A proline lodged in a helix is the most distinctive residue of this site on a tautomerase cis-CaaD-like domain-containing protein. Its ring lies on a helical surface rich in aspartate and arginine. The binder is a nanobody of 113 residues, numbered sequentially rather than by an antibody scheme. All structures and binding effects described here are computed, not measured.

Target sequence: MPLWHIYHPANTYSEQDKQDFARDITELYTSFGLPAFYVVVLFVEVGESDFYVGGKPSGDTVRIVVEHLARHLDDPEMRRRSTDRLDSIMVPYTRDRGLHWEFHTYESPRDLWKIAGQFPPPAGSEAEKAWARENKPIPY

Starting nanobody: QVQLVESGGGLVQPGRSLRLSCAASGYDFKYFTMAWYRQAPGKQRELVASIFLSRTTRYADSVKGRFTISRDNGKNTVYLQMNSLKPEDTAVYYCNVPSDSYWGQGTQVTVSS

Structure prediction before any mutation:
Amino acid sequence: MPLWHIYHPANTYSEQDKQDFARDITELYTSFGLPAFYVVVLFVEVGESDFYVGGKPSGDTVRIVVEHLARHLDDPEMRRRSTDRLDSIMVPYTRDRGLHWEFHTYESPRDLWKIAGQFPPPAGSEAEKAWARENKPIPY
Amino acid sequence: QVQLVESGGGLVQPGRSLRLSCAASGYDFKYFTMAWYRQAPGKQRELVASIFLSRTTRYADSVKGRFTISRDNGKNTVYLQMNSLKPEDTAVYYCNVPSDSYWGQGTQVTVSS
């Protein structure tokens, strides 16, 4: 399950920007067959006096943390390619707007993850495909 | 190795159309955002349009309603349909994977009477 925390300064993203950005993120994961509702995106506005980079206030930095539950990549080449895909989603909302950005990804085990009282079904299982079609958790 | 080859540019009169193509190779094309950028003489390169997985598209305000980005994942190709061209659309057009620093030669589009 992808969880994205997008920490940004005041007046960085309009409502439309947030809708577009969250949709672009969601589309990446649904292209891999994940249910859309697995994708959670939180926009977290950080006040000017609360956002520091290099010991100084920053009004033009976006810091993104991406959490991938039930996913693990061992191969450094595969990790770099995955990271590049995430970056390609971010660039239109960061670099192309004159903003500095930095992100990182971390992973957590599947058996530490529950949705509405259930452990999600195995990746690629028929149950997961049914969750994707219904776009909600269902008993399996 | 990533390769991006742009084509379809040319000289056209205002109000006419062009269709740009970008052939991609050397990576898993269908899982990446693809974008068109342009650079006019003496100006910074700017985003024109981007496309995710053939469904989500974004456009610069200056081209909304006139340009359409699309992709054919079976051919590893991204397209830019440019309608109602204006002199201010004159630029070298580049396709790019936004996270990749690779930029091909581009294709020149000139809109002039």
């Amino acid at each position: 399950m992808p969880l994205w925390h997008i920490y940004h300064p005041a007046n960085t993203y309009s409502e439309q920007d947030k809708q577009d950005f969250a949709r672009d993120i969601t589309e990446l994961y649904t292209s891999f067959g994940l249910p859309a509702f697995y994708v959670v995106v939180l926009f977290v506005e950080v006040g000017e006096s609360d956002f520091y980079v290099g010991g100084k206030p920053s009004g033009d930095t976006v810091r993104i943390v991406v959490e991938h539950l039930a996913r693990h990549l061992d191969d450094p080449e595969m990790r770099r390619r995955s990271t590049d895909r995430l970056d390609s989603i971010m660039v239109p909302y960061t670099r192309d707007r004159g903003l500095h950005w930095e992100f990182h990804t971390y992973e957590s085990p599947r058996d530490l993850w529950k949705i509405a009282g259930q452990f999600p079904p195995p990746a690629g299982s028929e149950a997961e495909k049914a969750w994707a079609r219904e776009n909600k958790p269902i008993p399996y | 190795q990533v390769q991006l080859v742009e084509s379809g540019g040319g000289l056209v009169q205002p109000g006419r159309s062009l269709r740009l193509s970008c052939a991609a190779s050397g990576y898993d094309f269908k899982y990446f955002t693809m974008a068109w950028y342009r650079q006019a003489p003496g100006k910074q390169r700017e985003l024109v349009a981007s496309i995710f997985l053939s469904r989500t598209t974004r456009y610069a305000d200056s081209v909304k309603g006139r340009f359409t980005i699309s992709r054919d994942n079976g051919k590893n190709t991204v397209y830019l349909q440019m309608n109602s061209l204006k002199p201010e659309d004159t630029a070298v057009y580049y396709c790019n994977v936004p996270s990749d620093s690779y930029w091909g030669q581009g294709t020149q589009v000139t809109v002039s009477s």

The starting design has no reliably modelled position on the target. Each mutant is made from the best design so far and compared with it.

## Isoleucine at 56

The first mutant has isoleucine in place of Thr56, in the binder's CDR2, and is predicted to bind less strongly than the starting design. A hydroxyl gives way to hydrocarbon, but neither design docks convincingly, so contacts cannot explain the loss.

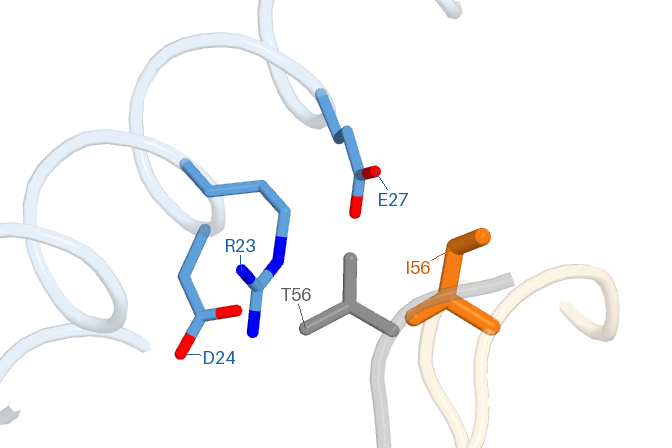
Isoleucine in place of Thr56 near the target's Arg23, Asp24 and Glu27, with the old side chain gray, the new one orange and target residues blue. Dashes in these pictures mark polar contacts in a single prediction; only those that persist from model to model count as bonds in the text.

## Serine at 33

According to the prediction, serine in place of Thr33, in CDR1, makes binding worse. The substitution removes only a methyl group. With the placement uncertain before and after, no particular contact can be blamed.

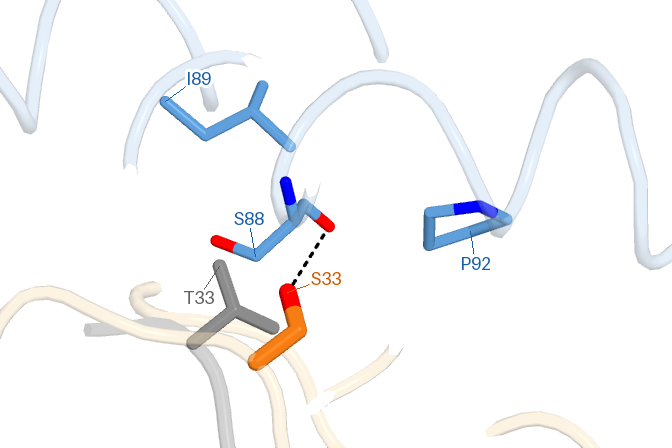
Serine in place of Thr33, with the target's Ser88, Ile89 and Pro92.

## Glycine at 98

The mutant with glycine in place of Pro98, in CDR3, looks like a better binder in the model. A credible pose now emerges, in which Gly98 just grazes the target's Asp84 and Ser88. So little contact suggests an indirect benefit: removing proline's rigid ring may let the loop settle against the helix. This becomes the best design so far.

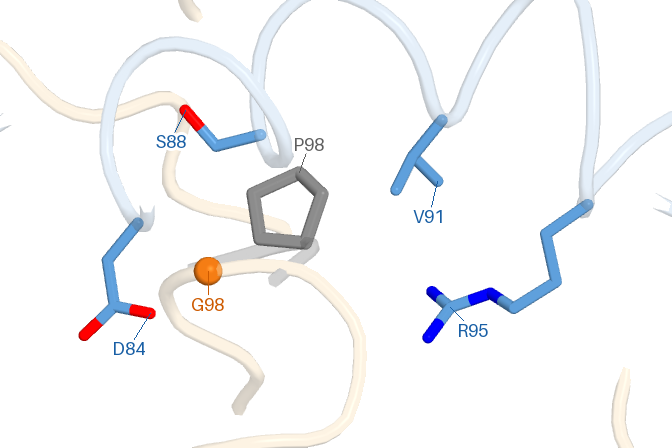
Glycine in place of Pro98, with the target's Asp84, Ser88, Val91 and Arg95.

## Serine at 33, with Gly98

Here serine in place of Thr33 is examined on the new background, and predicted binding is greatly diminished. The threonine packs against the target's Ser88 and hydrogen-bonds with it through both backbone and side chain. The serine mutant has no dependable pose. Since serine keeps the hydroxyl, the missing methyl may be what holds these groups in position.

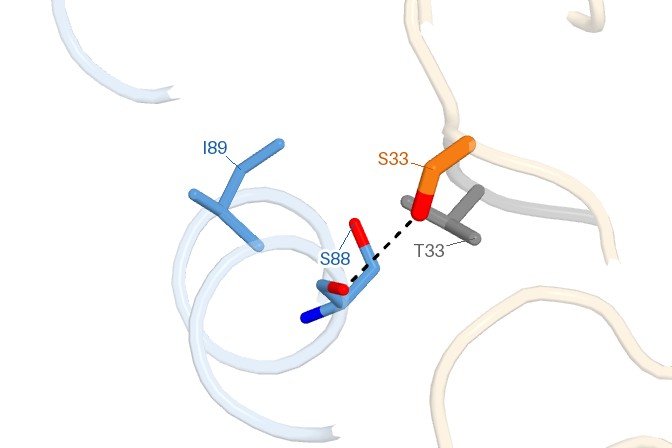
Serine in place of Thr33, with the target's Ser88 and Ile89.

## Phenylalanine at 31, threonine at 101

Swapping in phenylalanine in place of Tyr31 (CDR1) and threonine in place of Ser101 (CDR3) is expected to leave an about equally good binder. Tyr31 rests on the target's Leu28, Ser31, Phe32 and Arg85, and phenylalanine keeps all but Phe32. Either residue at 101 only brushes the target's Asp84. The binder's Tyr27 gains a hydrogen bond to Arg85, while CDR2 loses contacts with Glu27 and Ser31. Neither substitution is kept.

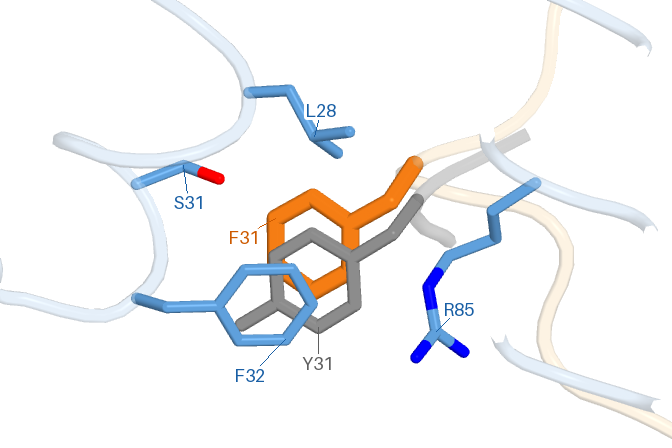
Phenylalanine in place of Tyr31, with the target's Leu28, Ser31, Phe32 and Arg85.

## Phenylalanine at 31

With phenylalanine in place of Tyr31 alone, the mutant is computed to bind about as strongly as the best design so far. The pose shifts, and the ring leaves the target's Phe32 for Glu27 while retaining Leu28, Ser31 and Arg85. The tyrosine hydroxyl appears dispensable, but with nothing gained, Tyr31 stays.

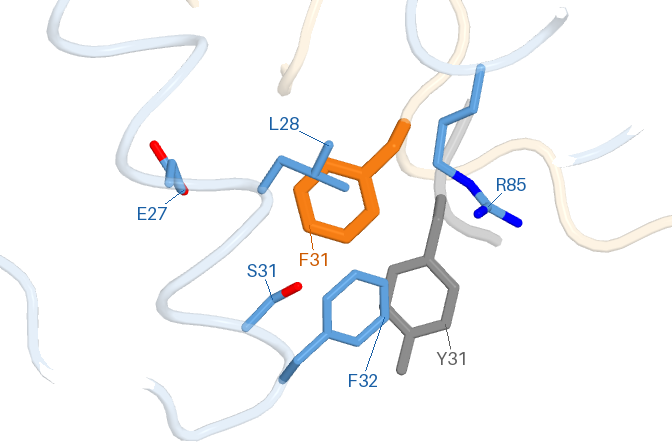
Phenylalanine in place of Tyr31, with the target's Glu27, Leu28, Ser31, Phe32 and Arg85.

## Phenylalanine at 53, lysine at 55

The prediction for phenylalanine in place of Leu53 together with lysine in place of Arg55, both in CDR2, is worse binding. Leu53 lies against the target's Glu27 and Ser31, and Arg55 forms a salt bridge with Glu27. The mutant cannot be placed reliably. Either the bulkier ring or the altered shape of the charged group could be responsible.

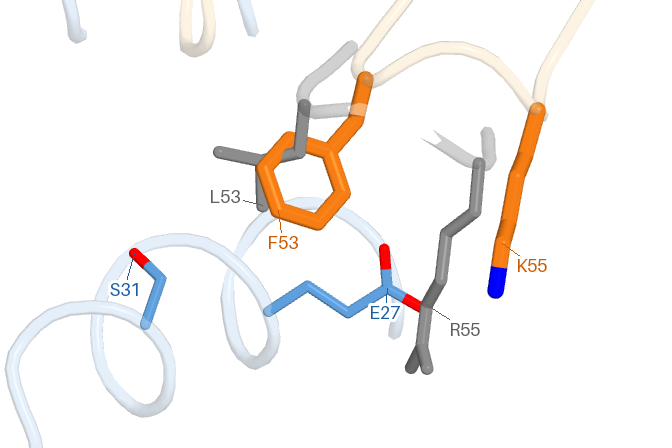
Phenylalanine in place of Leu53 and lysine in place of Arg55, with the target's Glu27 and Ser31.

## Isoleucine at 56, with Gly98

Isoleucine in place of Thr56 now looks, in the model, like an improvement. Threonine's hydrogen bond to the target's Glu27 disappears, isoleucine only skims Arg23 and Asp24, and the binder's Phe52 and Leu53 lose some packing. These contacts do not explain the gain. The same substitution fared worse alongside Pro98, so its value depends on the background. Ile56 joins Gly98 in the best design so far.

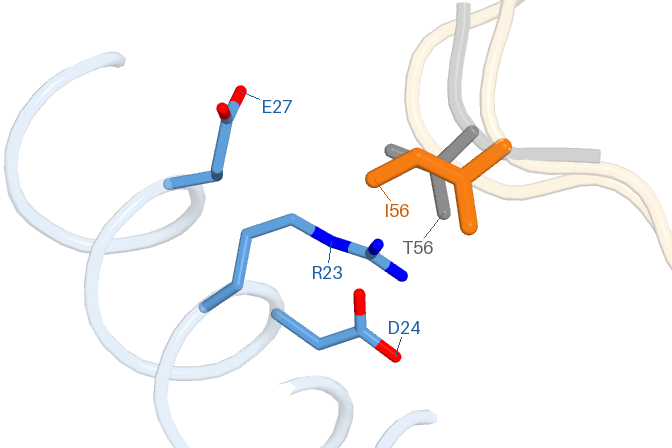
Isoleucine in place of Thr56, with the target's Arg23, Asp24 and Glu27.

## Proline at 53, phenylalanine at 100

Here proline in place of Leu53 is examined with phenylalanine in place of Asp100, in CDR3. Predicted binding falls steeply. Leu53 had packed on the target's Glu27 and Asp100 had formed a salt bridge with Arg95, whereas the mutant finds no convincing pose. Proline constrains the backbone and phenylalanine cannot pair with a charge, so either may do the harm.

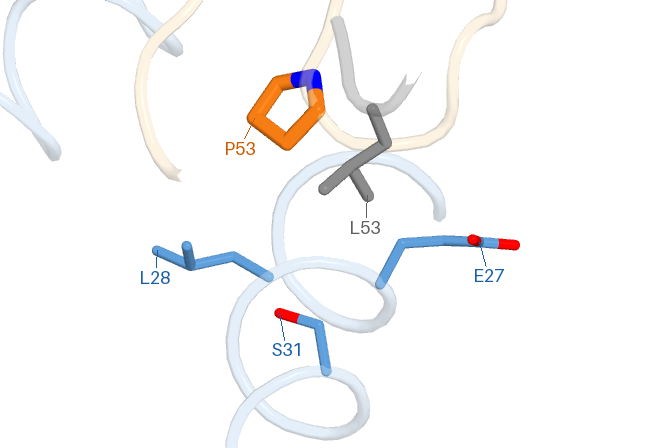
Proline in place of Leu53, with the mutant laid onto the earlier design's pose beside the target's Glu27, Leu28 and Ser31.

## Serine at 33, with Gly98 and Ile56

Swapping in serine in place of Thr33 is expected to leave a far weaker binder. Threonine again packs on and hydrogen-bonds with the target's Ser88, and again the pose becomes uncertain without it. A loss on three backgrounds suggests that the branched shape matters, and that a hydroxyl alone is insufficient.

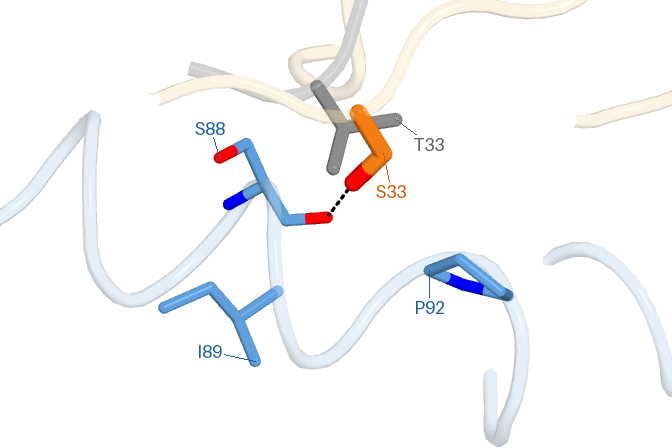
Serine in place of Thr33, with the target's Ser88, Ile89 and Pro92.

## Aspartate at 99

The mutant with aspartate in place of Ser99, in CDR3, is predicted to bind far less strongly than the best design so far. Ser99 touches and hydrogen-bonds with the target's Asp87, and its backbone bonds to Arg95. Aspartate would set one negative charge against another, a plausible reason why no reliable pose remains.

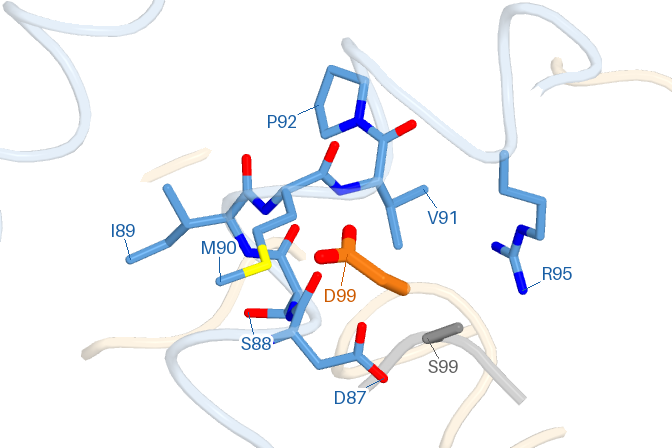
Aspartate in place of Ser99, with the mutant laid onto the earlier design's pose near the target's Asp87, Ser88, Pro92 and Arg95.

## Serine at 58

According to the prediction, serine in place of Arg58, in CDR2, worsens binding. Although close to the like charge of the target's Arg23, the arginine forms a salt bridge with Asp24, packs on Pro92 and hydrogen-bonds to Tyr93. Serine touches only Asp96, in a shifted pose that also breaks the hydrogen bond from the binder's Tyr37 to Asp96. New contacts elsewhere apparently cannot replace a side chain long enough to span both helices.

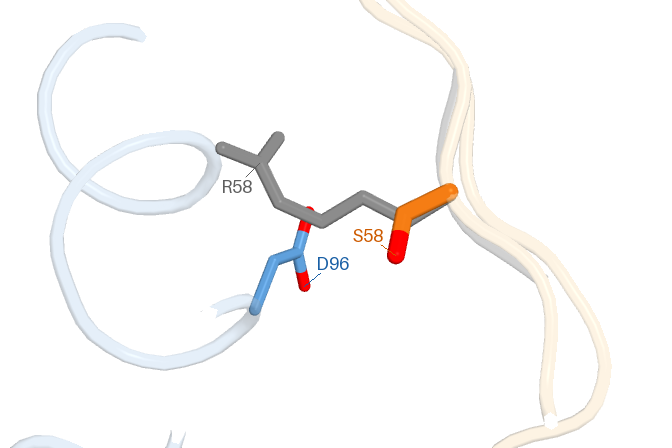
Serine in place of Arg58 beside the target's Asp96, with the old binder laid onto the new pose.

## Valine at 53

With valine in place of Leu53, the mutant looks like a far worse binder in the model. Leucine packs against the target's Glu27, while the valine mutant has no trustworthy placement. Valine is shorter and branches nearer the backbone, so leucine's shape probably matters beyond its hydrophobicity. This fits both earlier losses involving position 53, without proving their cause.

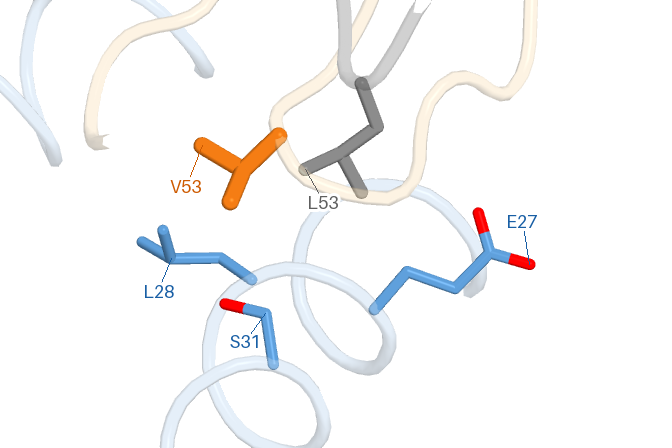
Valine in place of Leu53, with the target's Glu27, Leu28 and Ser31.

## Valine at 32

Here valine in place of the binder's Phe32, in CDR1, is examined, and computed binding is diminished. The ring covers the target's Asp84 and Arg85, whereas valine reaches only Arg85. The smaller surface probably accounts for the loss, despite a new hydrogen bond from the binder's Tyr27 to the backbone of the target's Arg81.

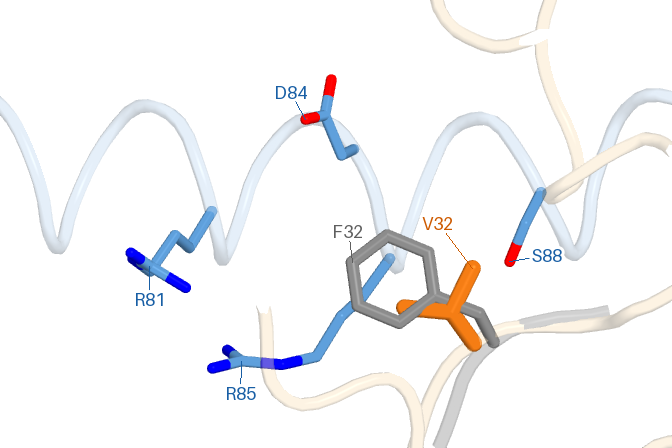
Valine in place of the binder's Phe32, with the target's Arg81, Asp84, Arg85 and Ser88.

## Leucine at 31, threonine at 52

Swapping in leucine in place of Tyr31 and threonine in place of Phe52 (CDR2) is expected to leave a stronger binder. Leucine keeps the target's Phe32 and Arg85 and exchanges Ser31 for hydrophobic Leu28. Phe52 had packed on the target's Asp24, Leu28 and Ile89; threonine packs on Asp24 and Pro92 and offers the Asp24 carboxylate a hydrogen bond.

The binder's Leu53 also gains Asp24 and Leu28, and Thr33 moves its packing from Ser88 to Pro92, though Arg55 loses its salt bridge to Glu27. Smaller side chains may allow a closer fit, but neither substitution can be credited alone. Both are carried forward.

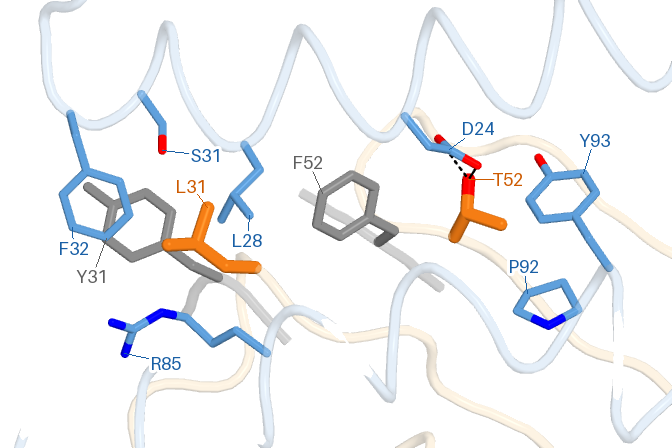
Leucine in place of Tyr31 and threonine in place of Phe52, with the target's Asp24, Leu28, Phe32, Arg85 and Pro92.

## Arginine at 56

The mutant with arginine in place of Ile56 is predicted to bind far less strongly than the best design so far. Isoleucine packs on the target's Asp20 and Arg23. Arginine makes salt bridges with Asp20 and Asp24 but brings its charge close to Arg23. Meanwhile, the binder's Leu31 loses Leu28, and Thr33 loses its backbone hydrogen bond to Ser88 and its packing on Pro92. Repulsion and the disturbed CDR1 contacts probably outweigh the new salt bridges.

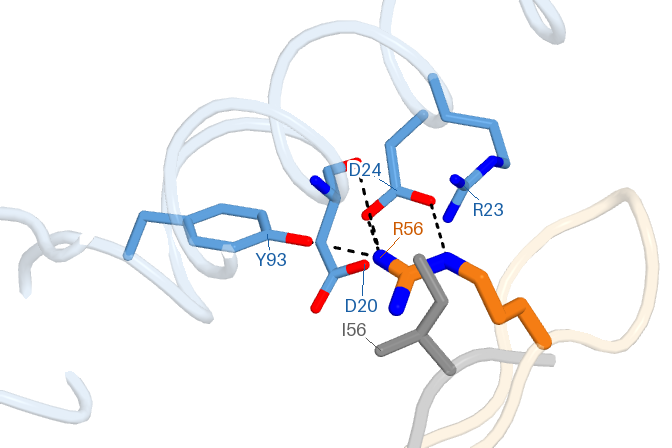
Arginine in place of Ile56, with the target's Asp20, Arg23, Asp24 and Tyr93.

## What the target wants

The best design overall carries Leu31, Thr52, Ile56 and Gly98. It is predicted to bind far better than the starting nanobody, with moderate confidence in the modelled interface.

Final nanobody: QVQLVESGGGLVQPGRSLRLSCAASGYDFKLFTMAWYRQAPGKQRELVASITLSRITRYADSVKGRFTISRDNGKNTVYLQMNSLKPEDTAVYYCNVGSDSYWGQGTQVTVSS

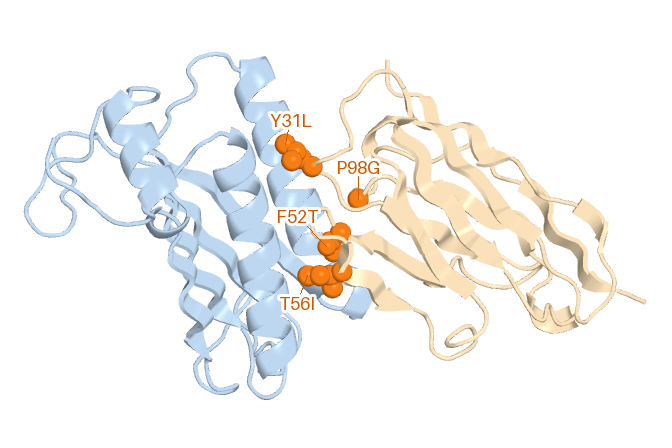
The final complex, with the target pale blue, the binder pale orange and side chains that differ from the start shown as orange spheres.

In CDR1, the predictions favor threonine at 33, bonded to the target's Ser88 and resting on Pro92, and an aromatic ring at 32 across Asp84, Arg85 and Ser88. Position 31 suits a hydrophobic side chain against the target's Leu28, Phe32 and Arg85, with leucine favored when paired with Thr52.

In CDR2, they favor small hydroxyl-bearing residues at 52 and 54 facing the target's Asp24, leucine at 53 over Glu27 and Leu28, and isoleucine at 56 against Asp20 and Arg23. Arginine is preferred at 58, where it ends up hydrogen-bonded to the backbone of Pro92.

In CDR3, they favor glycine over proline at 98 and serine over aspartate at 99. The binder's Asp100, Asn96 and framework Tyr37 converge on the target's Arg95, though none is tested alone.

The predictions argue against trimming the side chains at 32, 33, 53 or 58, and against placing a charge beside a like one at 56 or 99, even where it brings new salt bridges.